Biochemist: A binder for this site has to deal with acidic and basic side chains, aromatic rings and exposed backbone, making up for the water it strips from the polar groups. The target is a DUF4926 domain-containing protein from Micromonospora, and the design is a 91-residue minibinder.

Target sequence: MALGLHDVVEIKEALPEENLPAGAVGTIVHVYHRHDSAYEVEFADENGRTVSSVALTADRLSEIPPRTS

Starting binder: SPYEEVVRKAERSSKMALEVLELQLKSNPDVEDILEEYIEVAKPRIARFKKEIEELAREKGEPVPEEYIKKLDEVLENHIKLAKELAKKYQ

Predicted complex (target, then binder):
């Protein structure tokens, strides 16, 4: 299942160097189009301020809502 | 300092982007297109961290600390340099 621009995602495992716990929620702001494995994800706090913006591979992300399997 | 923490976040995010860039370069022969895309995304990434510096300064009631804005420009410049060097490895 491919992720897309503006999809809401959560990280499967913590990113401690980014101070992001497992389950942290972010939004895809760029899709690296040459390979479906990477996305730029923006993470915001509860006030809408940007906490982090990182490139992540698809295997680290889950869709919100989860895809059916 | 909270400003230095923002610069550290930008550096870590940039390092992570380089790791992802290398994965893409390994799997795709379109090296220059991939490189250009990663540089294009890095510019707004740094702009978002600059905005965070500005918001912190406003919350603290102090002027925007230009030294940390300059450090963020240096993070971007170094990222672009490293990305180009990495891309040469796969050309």
């Amino acid at each position: 299942m491919a992720l897309g621009l503006h999809d809401v995602v959560e990280i499967k495992e913590a990113l401690p160097e980014e101070n992001l716990p497992a389950g942290a929620v972010g939004t895809i702001v760029h899709v690296y189009h040459r390979h479906d494995s990477a996305y730029e994800v923006e993470f915001a706090d509860e006030n809408g301020r940007t906490v982090s913006s990182v490139a992540l591979t698809a295997d680290r992300l889950s869709e919100i809502p989860p895809r059916t399997s | 300092s909270p400003y230095e923490e923002v610069v550290r976040k930008a550096e870590r995010s940039s390092k992570m982007a380089l790791e992802v860039l290398e994965l893409q370069l390994k799997s795709n022969p379109d090296v220059e297109d991939i490189l250009e895309e990663y540089i294009e995304v890095a510019k707004p990434r740094i702009a978002r961290f600059k905005k965070e510096i500005e918001e912190l300064a406003r919350e603290k009631g102090e002027p925007v600390p230009e030294e940390y804005i300059k450090k963020l420009d240096e993070v971007l410049e170094n990222h672009i340099k490293l990305a180009k060097e990495l891309a040469k490895k796969y050309q």

How do they meet?

Structural biologist: The structures and all effects on binding come from a model, and none has been measured. In binder helix 1, K9, R12 and S13 hydrogen-bond to the target's backbone, while M16 and V20 rest against target V54 and A55. Helix 2 covers target H30 and Y32 and forms salt bridges with target E40 and R49.

Biochemist: What does the first trial, D33E in helix 2, do?

Structural biologist: Predicted affinity is about the same. Binder D33 only grazes target R34, whereas glutamate, one carbon longer, reaches it to form a salt bridge. Competition from water may leave that pairing worth little. The starting sequence remains the working design.

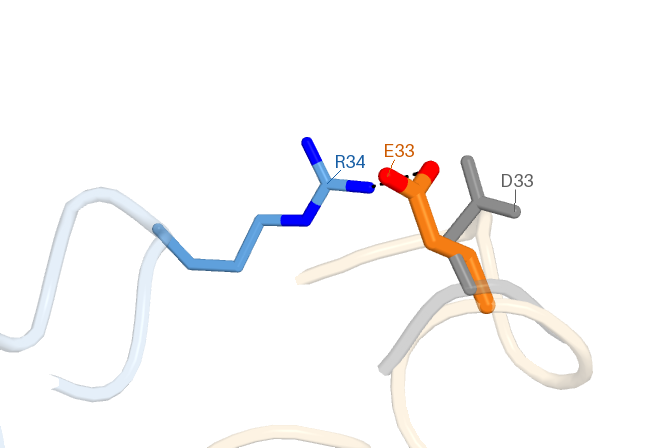
Binder change D33E beside target R34, with the old side chain gray, the new one orange and target residues blue. These views use one predicted model apiece and draw its polar contacts as dashes; only those that persist from model to model count as bonds in the text.

Biochemist: And Y38K, R45K and E55K together, all in helix 2?

Structural biologist: That variant comes out behind in the prediction and is dropped. Beforehand, binder Y38 lies against target Y32, binder R45 pairs with target E40, and binder E55 has no consistent partner. The variant cannot be placed reliably on the target, so its contacts are unknown, and no single lysine can be blamed.

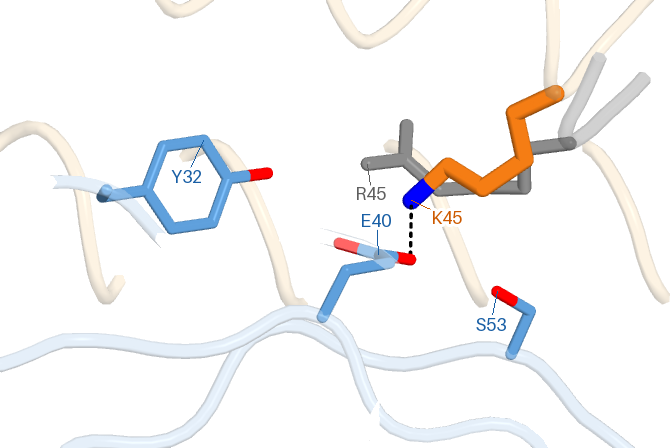
Binder change R45K with target Y32, E40 and S53.

Biochemist: What about E59D, near the end of helix 2?

Structural biologist: Predicted affinity is higher, and D59 enters the working design. Both acids form a salt bridge with target R49. Elsewhere, hydrogen bonds appear from the backbone of binder S13 to target E18 and from binder Q24 to target H35. The shorter side chain may let the binder settle differently while preserving the charge pair.

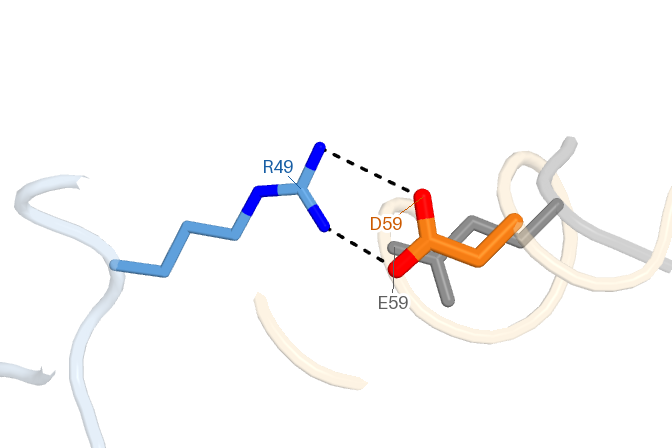
Binder change E59D beside target R49.

Biochemist: How does D30S fare, in the loop between those helices?

Structural biologist: It comes out about level in the prediction, so D30 stays. The aspartate brushes target H33, and serine brushes target R34 instead. Binder Q24 also loses its hydrogen bond and packing with target H35, which suggests that those contacts contribute little.

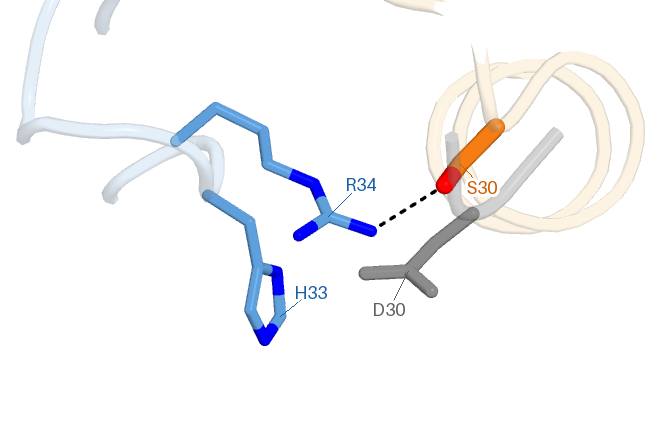
Binder change D30S with target H33 and R34.

Biochemist: What happens with Y38Q in helix 2?

Structural biologist: Predicted affinity hardly moves. Tyrosine sits against target Y32, while glutamine scarcely reaches it, and the bond from binder Q24 to target H35 is lost. The contact between the rings seems dispensable here, although the working design retains Y38.

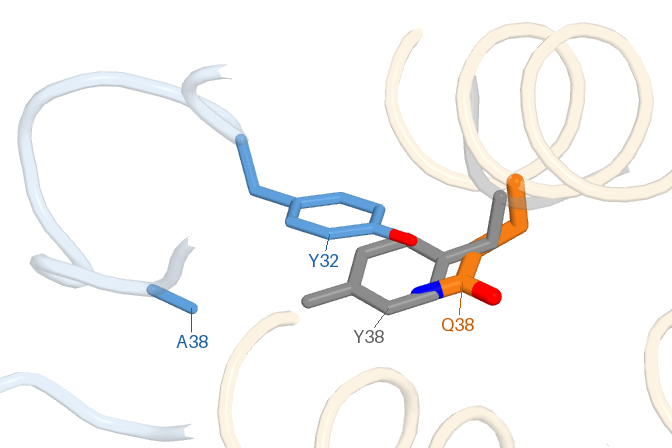
Binder change Y38Q with target Y32 and A38.

Biochemist: And V41K, a turn further along?

Structural biologist: Predicted affinity is far lower, so the change is set aside. Valine nestles among target H30, Y32 and E40, and the lysine variant yields no trustworthy arrangement of the complex. Perhaps this version of the binder cannot accommodate a long, charged side chain there, but there are no new contacts to check that against.

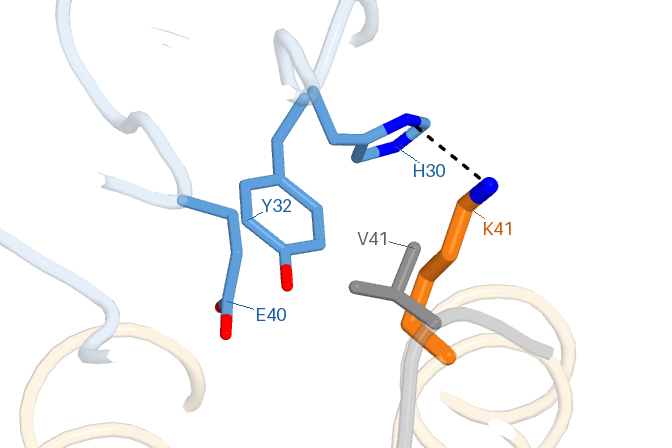
Binder change V41K with target H30, Y32 and E40.

Biochemist: Back in the loop, what comes of N28D?

Structural biologist: It comes out ahead in the prediction and is carried forward. Asparagine only skims target H35, but aspartate hydrogen-bonds to it, while binder Q24 gives up its contacts with that histidine. A carboxylate is a strong hydrogen-bond acceptor, and its charge may suit a target loop that also carries R34.

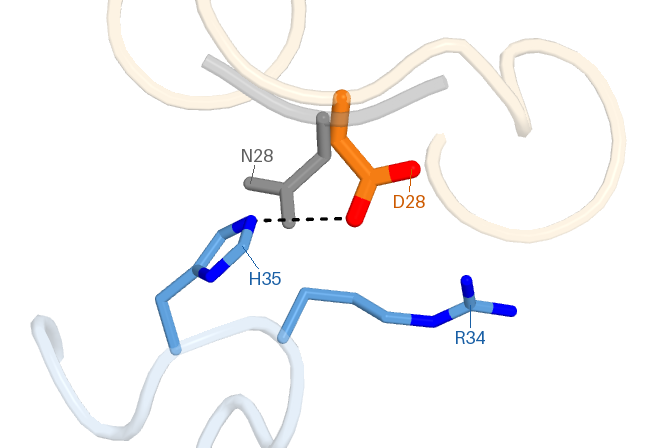
Binder change N28D with target R34 and H35.

Biochemist: What does R12S do in helix 1?

Structural biologist: It gives higher predicted affinity, and S12 is kept. Arginine lies along target E17 and bonds to its backbone, whereas serine hydrogen-bonds to target E17 and E18. Binder E5 gains a hydrogen bond to target N19 and binder K9 settles against target E18, though a salt bridge between binder D33 and target R34 is lost. A small hydroxyl-bearing residue may fit this acidic patch more closely than a bulky positive one.

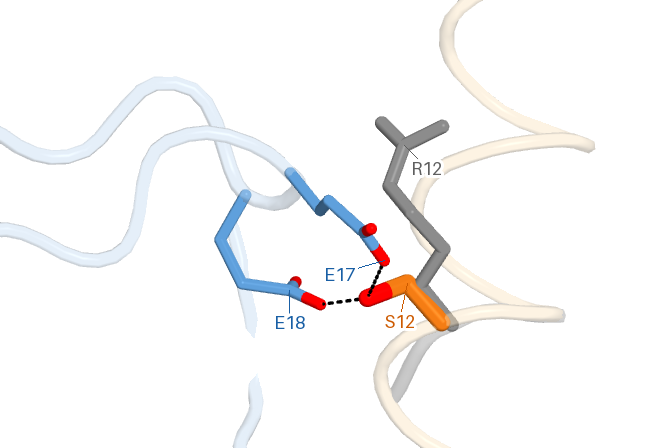
Binder change R12S with target E17 and E18.

Biochemist: E52R reverses a charge in helix 2. With what result?

Structural biologist: The prediction puts it ahead, and it joins the working design. Glutamate merely leans on target V51, while arginine forms a salt bridge with target D45. The likely benefit is a long, positive side chain reaching an acid that glutamate would tend to repel.

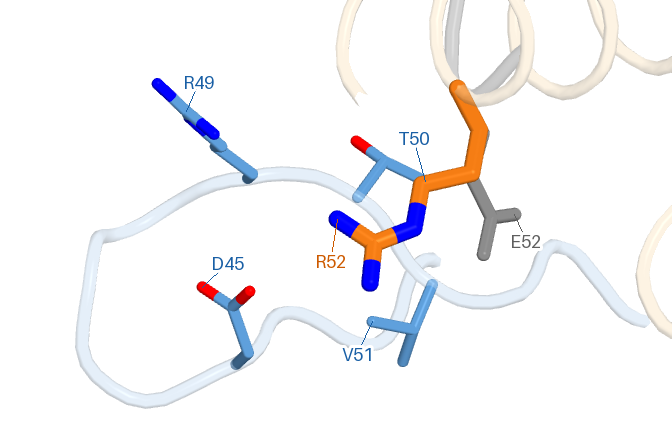
Binder change E52R with target D45, R49, T50 and V51.

Biochemist: How about S13K in helix 1?

Structural biologist: It falls far behind in the prediction, and S13 stays. The serine hydrogen-bonds to target E18 through both its backbone and its side chain, and also to the backbone of target S53. No dependable bound structure emerges with lysine. Since a residue as short as serine reaches the target's backbone, I suspect lysine lacks room.

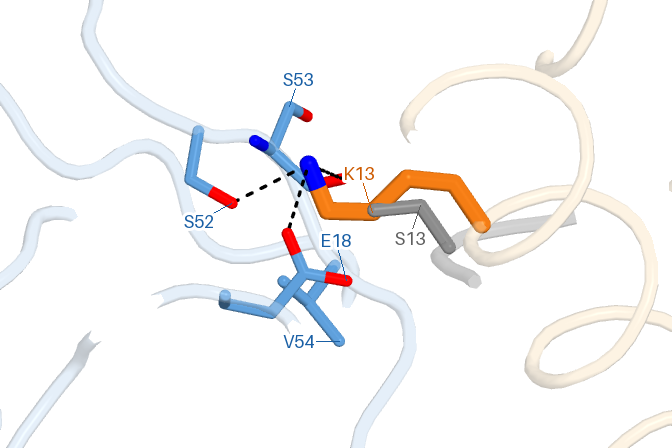
Binder change S13K with target E18, S52, S53 and V54.

Biochemist: What does the trial of V41W in helix 2 show?

Structural biologist: Much lower predicted affinity, so tryptophan is not adopted. It keeps valine's contacts with target H30, Y32 and E40 and adds target V29. Binder Q24 also meets target H33, and binder R45 bonds to the backbone of target S53. However, binder E37 loses its hydrogen bond to target H30 and its packing against Y32, and binder S13 loses a hydrogen bond to target E18. The large ring may gain contacts by pushing more useful ones out of alignment.

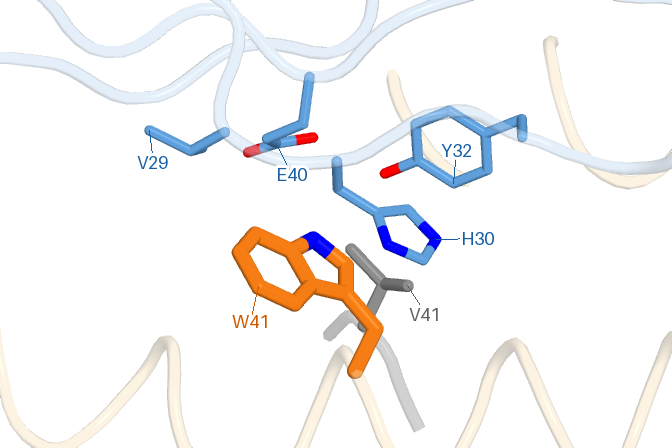
Binder change V41W with target V29, H30, Y32 and E40.

Biochemist: And F49Y, also in helix 2?

Structural biologist: Predicted affinity is essentially unchanged, and F49 remains. Both rings rest on target S52. Tyrosine adds hydrogen bonds to target E18 and the backbone of target S53, and binder K9 gains one to the backbone of target E18. These bonds may only repay the cost of taking polar groups out of water.

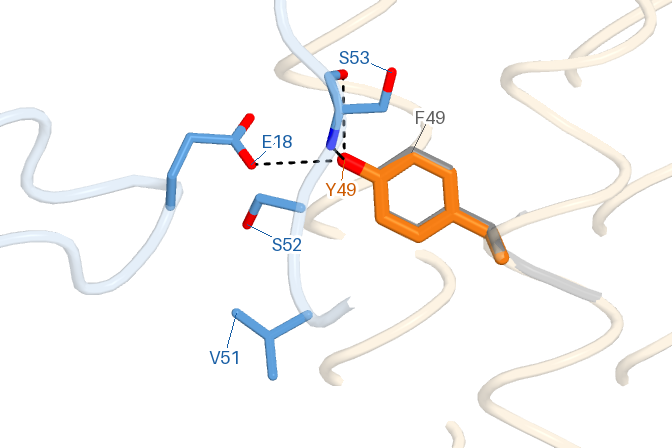
Binder change F49Y with target E18, V51, S52 and S53.

Biochemist: Returning to helix 1, what about S13A?

Structural biologist: It roughly ties with the working design in the prediction and is not taken up. Alanine keeps the bond from its own backbone to target E18 but loses the hydroxyl's bonds to target E18 and S53. Read alongside S13K, this suggests that small size matters more here than the hydroxyl.

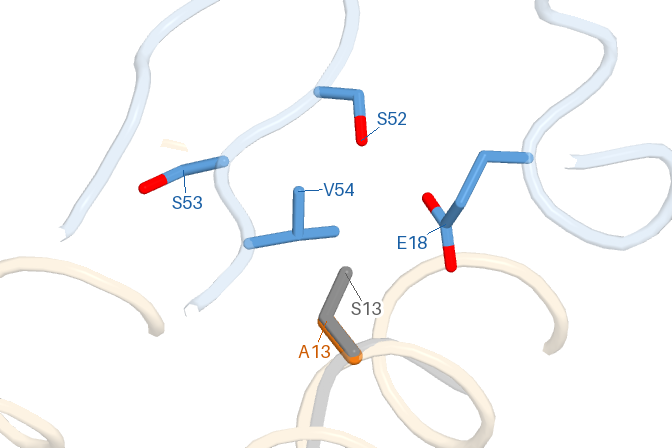
Binder change S13A with target E18, S52, S53 and V54.

Biochemist: How does S27N fare, at the end of that helix?

Structural biologist: There is no clear shift in predicted affinity, so S27 stays. Serine and asparagine each make only glancing contact with target H35, as one might expect at the rim of an interface.

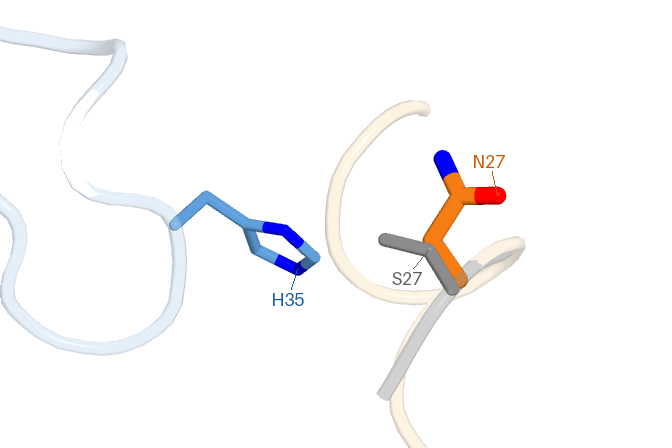
Binder change S27N beside target H35.

Biochemist: What is the effect of F49T in helix 2?

Structural biologist: The prediction is about even, and the working design keeps F49. Threonine loses the ring's contact with target S52 and finds no lasting partner. Binder K9 gains hydrogen bonds to target S52 and the backbone of target E18, while binder R48 stops resting against target E42. With tyrosine and threonine both tolerated, this position appears permissive.

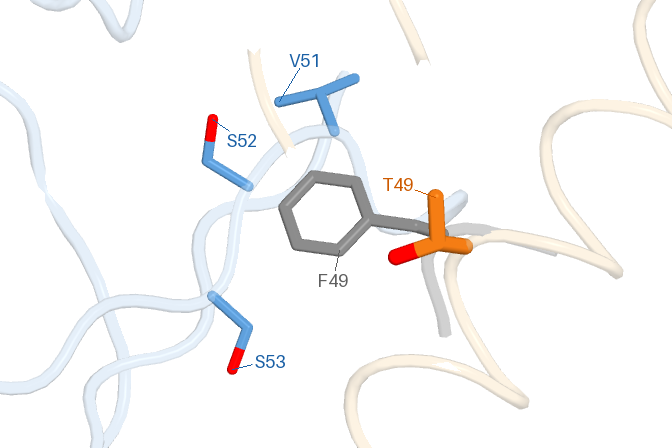
Binder change F49T with target V51, S52 and S53.

Biochemist: And M16I and Q24A in helix 1, combined with V41K in helix 2?

Structural biologist: Together they come out ahead in the prediction, and all three are kept. Methionine touches target L15 and V54, while isoleucine retains only V54. Alanine drops the hydrogen bond that binder Q24 by now makes to the backbone of target H33. Lysine lies against target H30 and Y32, without valine's contact to E40, and binder V20 leaves target A55.

These contacts do not explain the gain, and no one change can take the credit. V41K alone has far lower predicted affinity in an earlier working design, so its effect seems to depend on context. Either its two companions or the changes adopted in between could help accommodate it.

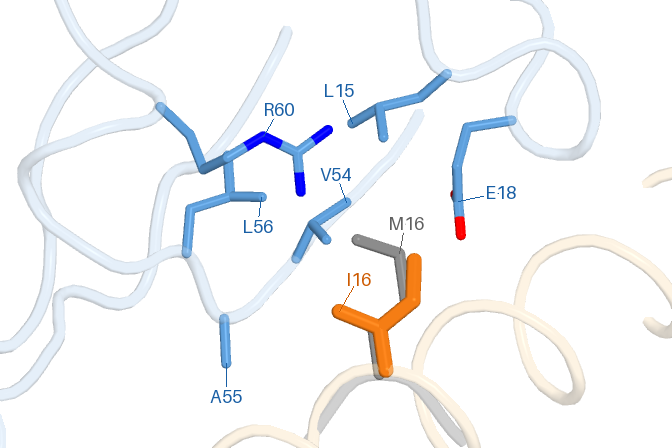
Binder change M16I with target L15, E18, V54, A55, L56 and R60.

Biochemist: Which design ranks best overall?

Structural biologist: That one, carrying R12S, M16I, Q24A, N28D, V41K, E52R and E59D. Its predicted affinity is far higher than the starting binder's, and its interface is modelled with confidence.

Final binder: SPYEEVVRKAESSSKIALEVLELALKSDPDVEDILEEYIEKAKPRIARFKKRIEELARDKGEPVPEEYIKKLDEVLENHIKLAKELAKKYQ

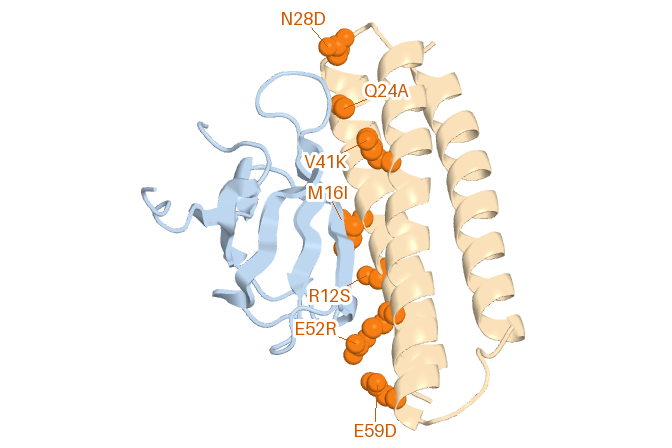
The whole final complex, with the target pale blue, the binder pale orange and the side chains that differ from the start as orange spheres.

Biochemist: So what does this target want from a binder?

Structural biologist: In helix 1, the predictions favor small residues: serine at 12 facing target E17 and E18, and serine or alanine at 13. Nearby, binder R8 and K9 bond to the target's backbone, and nonpolar I16 and V20 cover target V54 and T57.

They also favor well-placed charges. Binder R52 pairs with target D45, and binder D59 with target R49. An acid at binder 28 suits the target loop bearing R34 and H35, and pairs with R34 in the final model. Binder E37, R45 and R48 engage target H30, E40 and E42 respectively, though no trial isolates their worth. Binder positions 27, 30, 33, 38 and 49 tolerate the single changes tried, so an added polar contact need not raise predicted affinity.

The predictions argue against lysine at binder 13, tryptophan at 41, and lysines together at 38, 45 and 55. Binder position 41 calls for a side chain that fits against target H30 and Y32 without disturbing its neighbors: valine serves, and lysine is supported only in the company it has in the final design.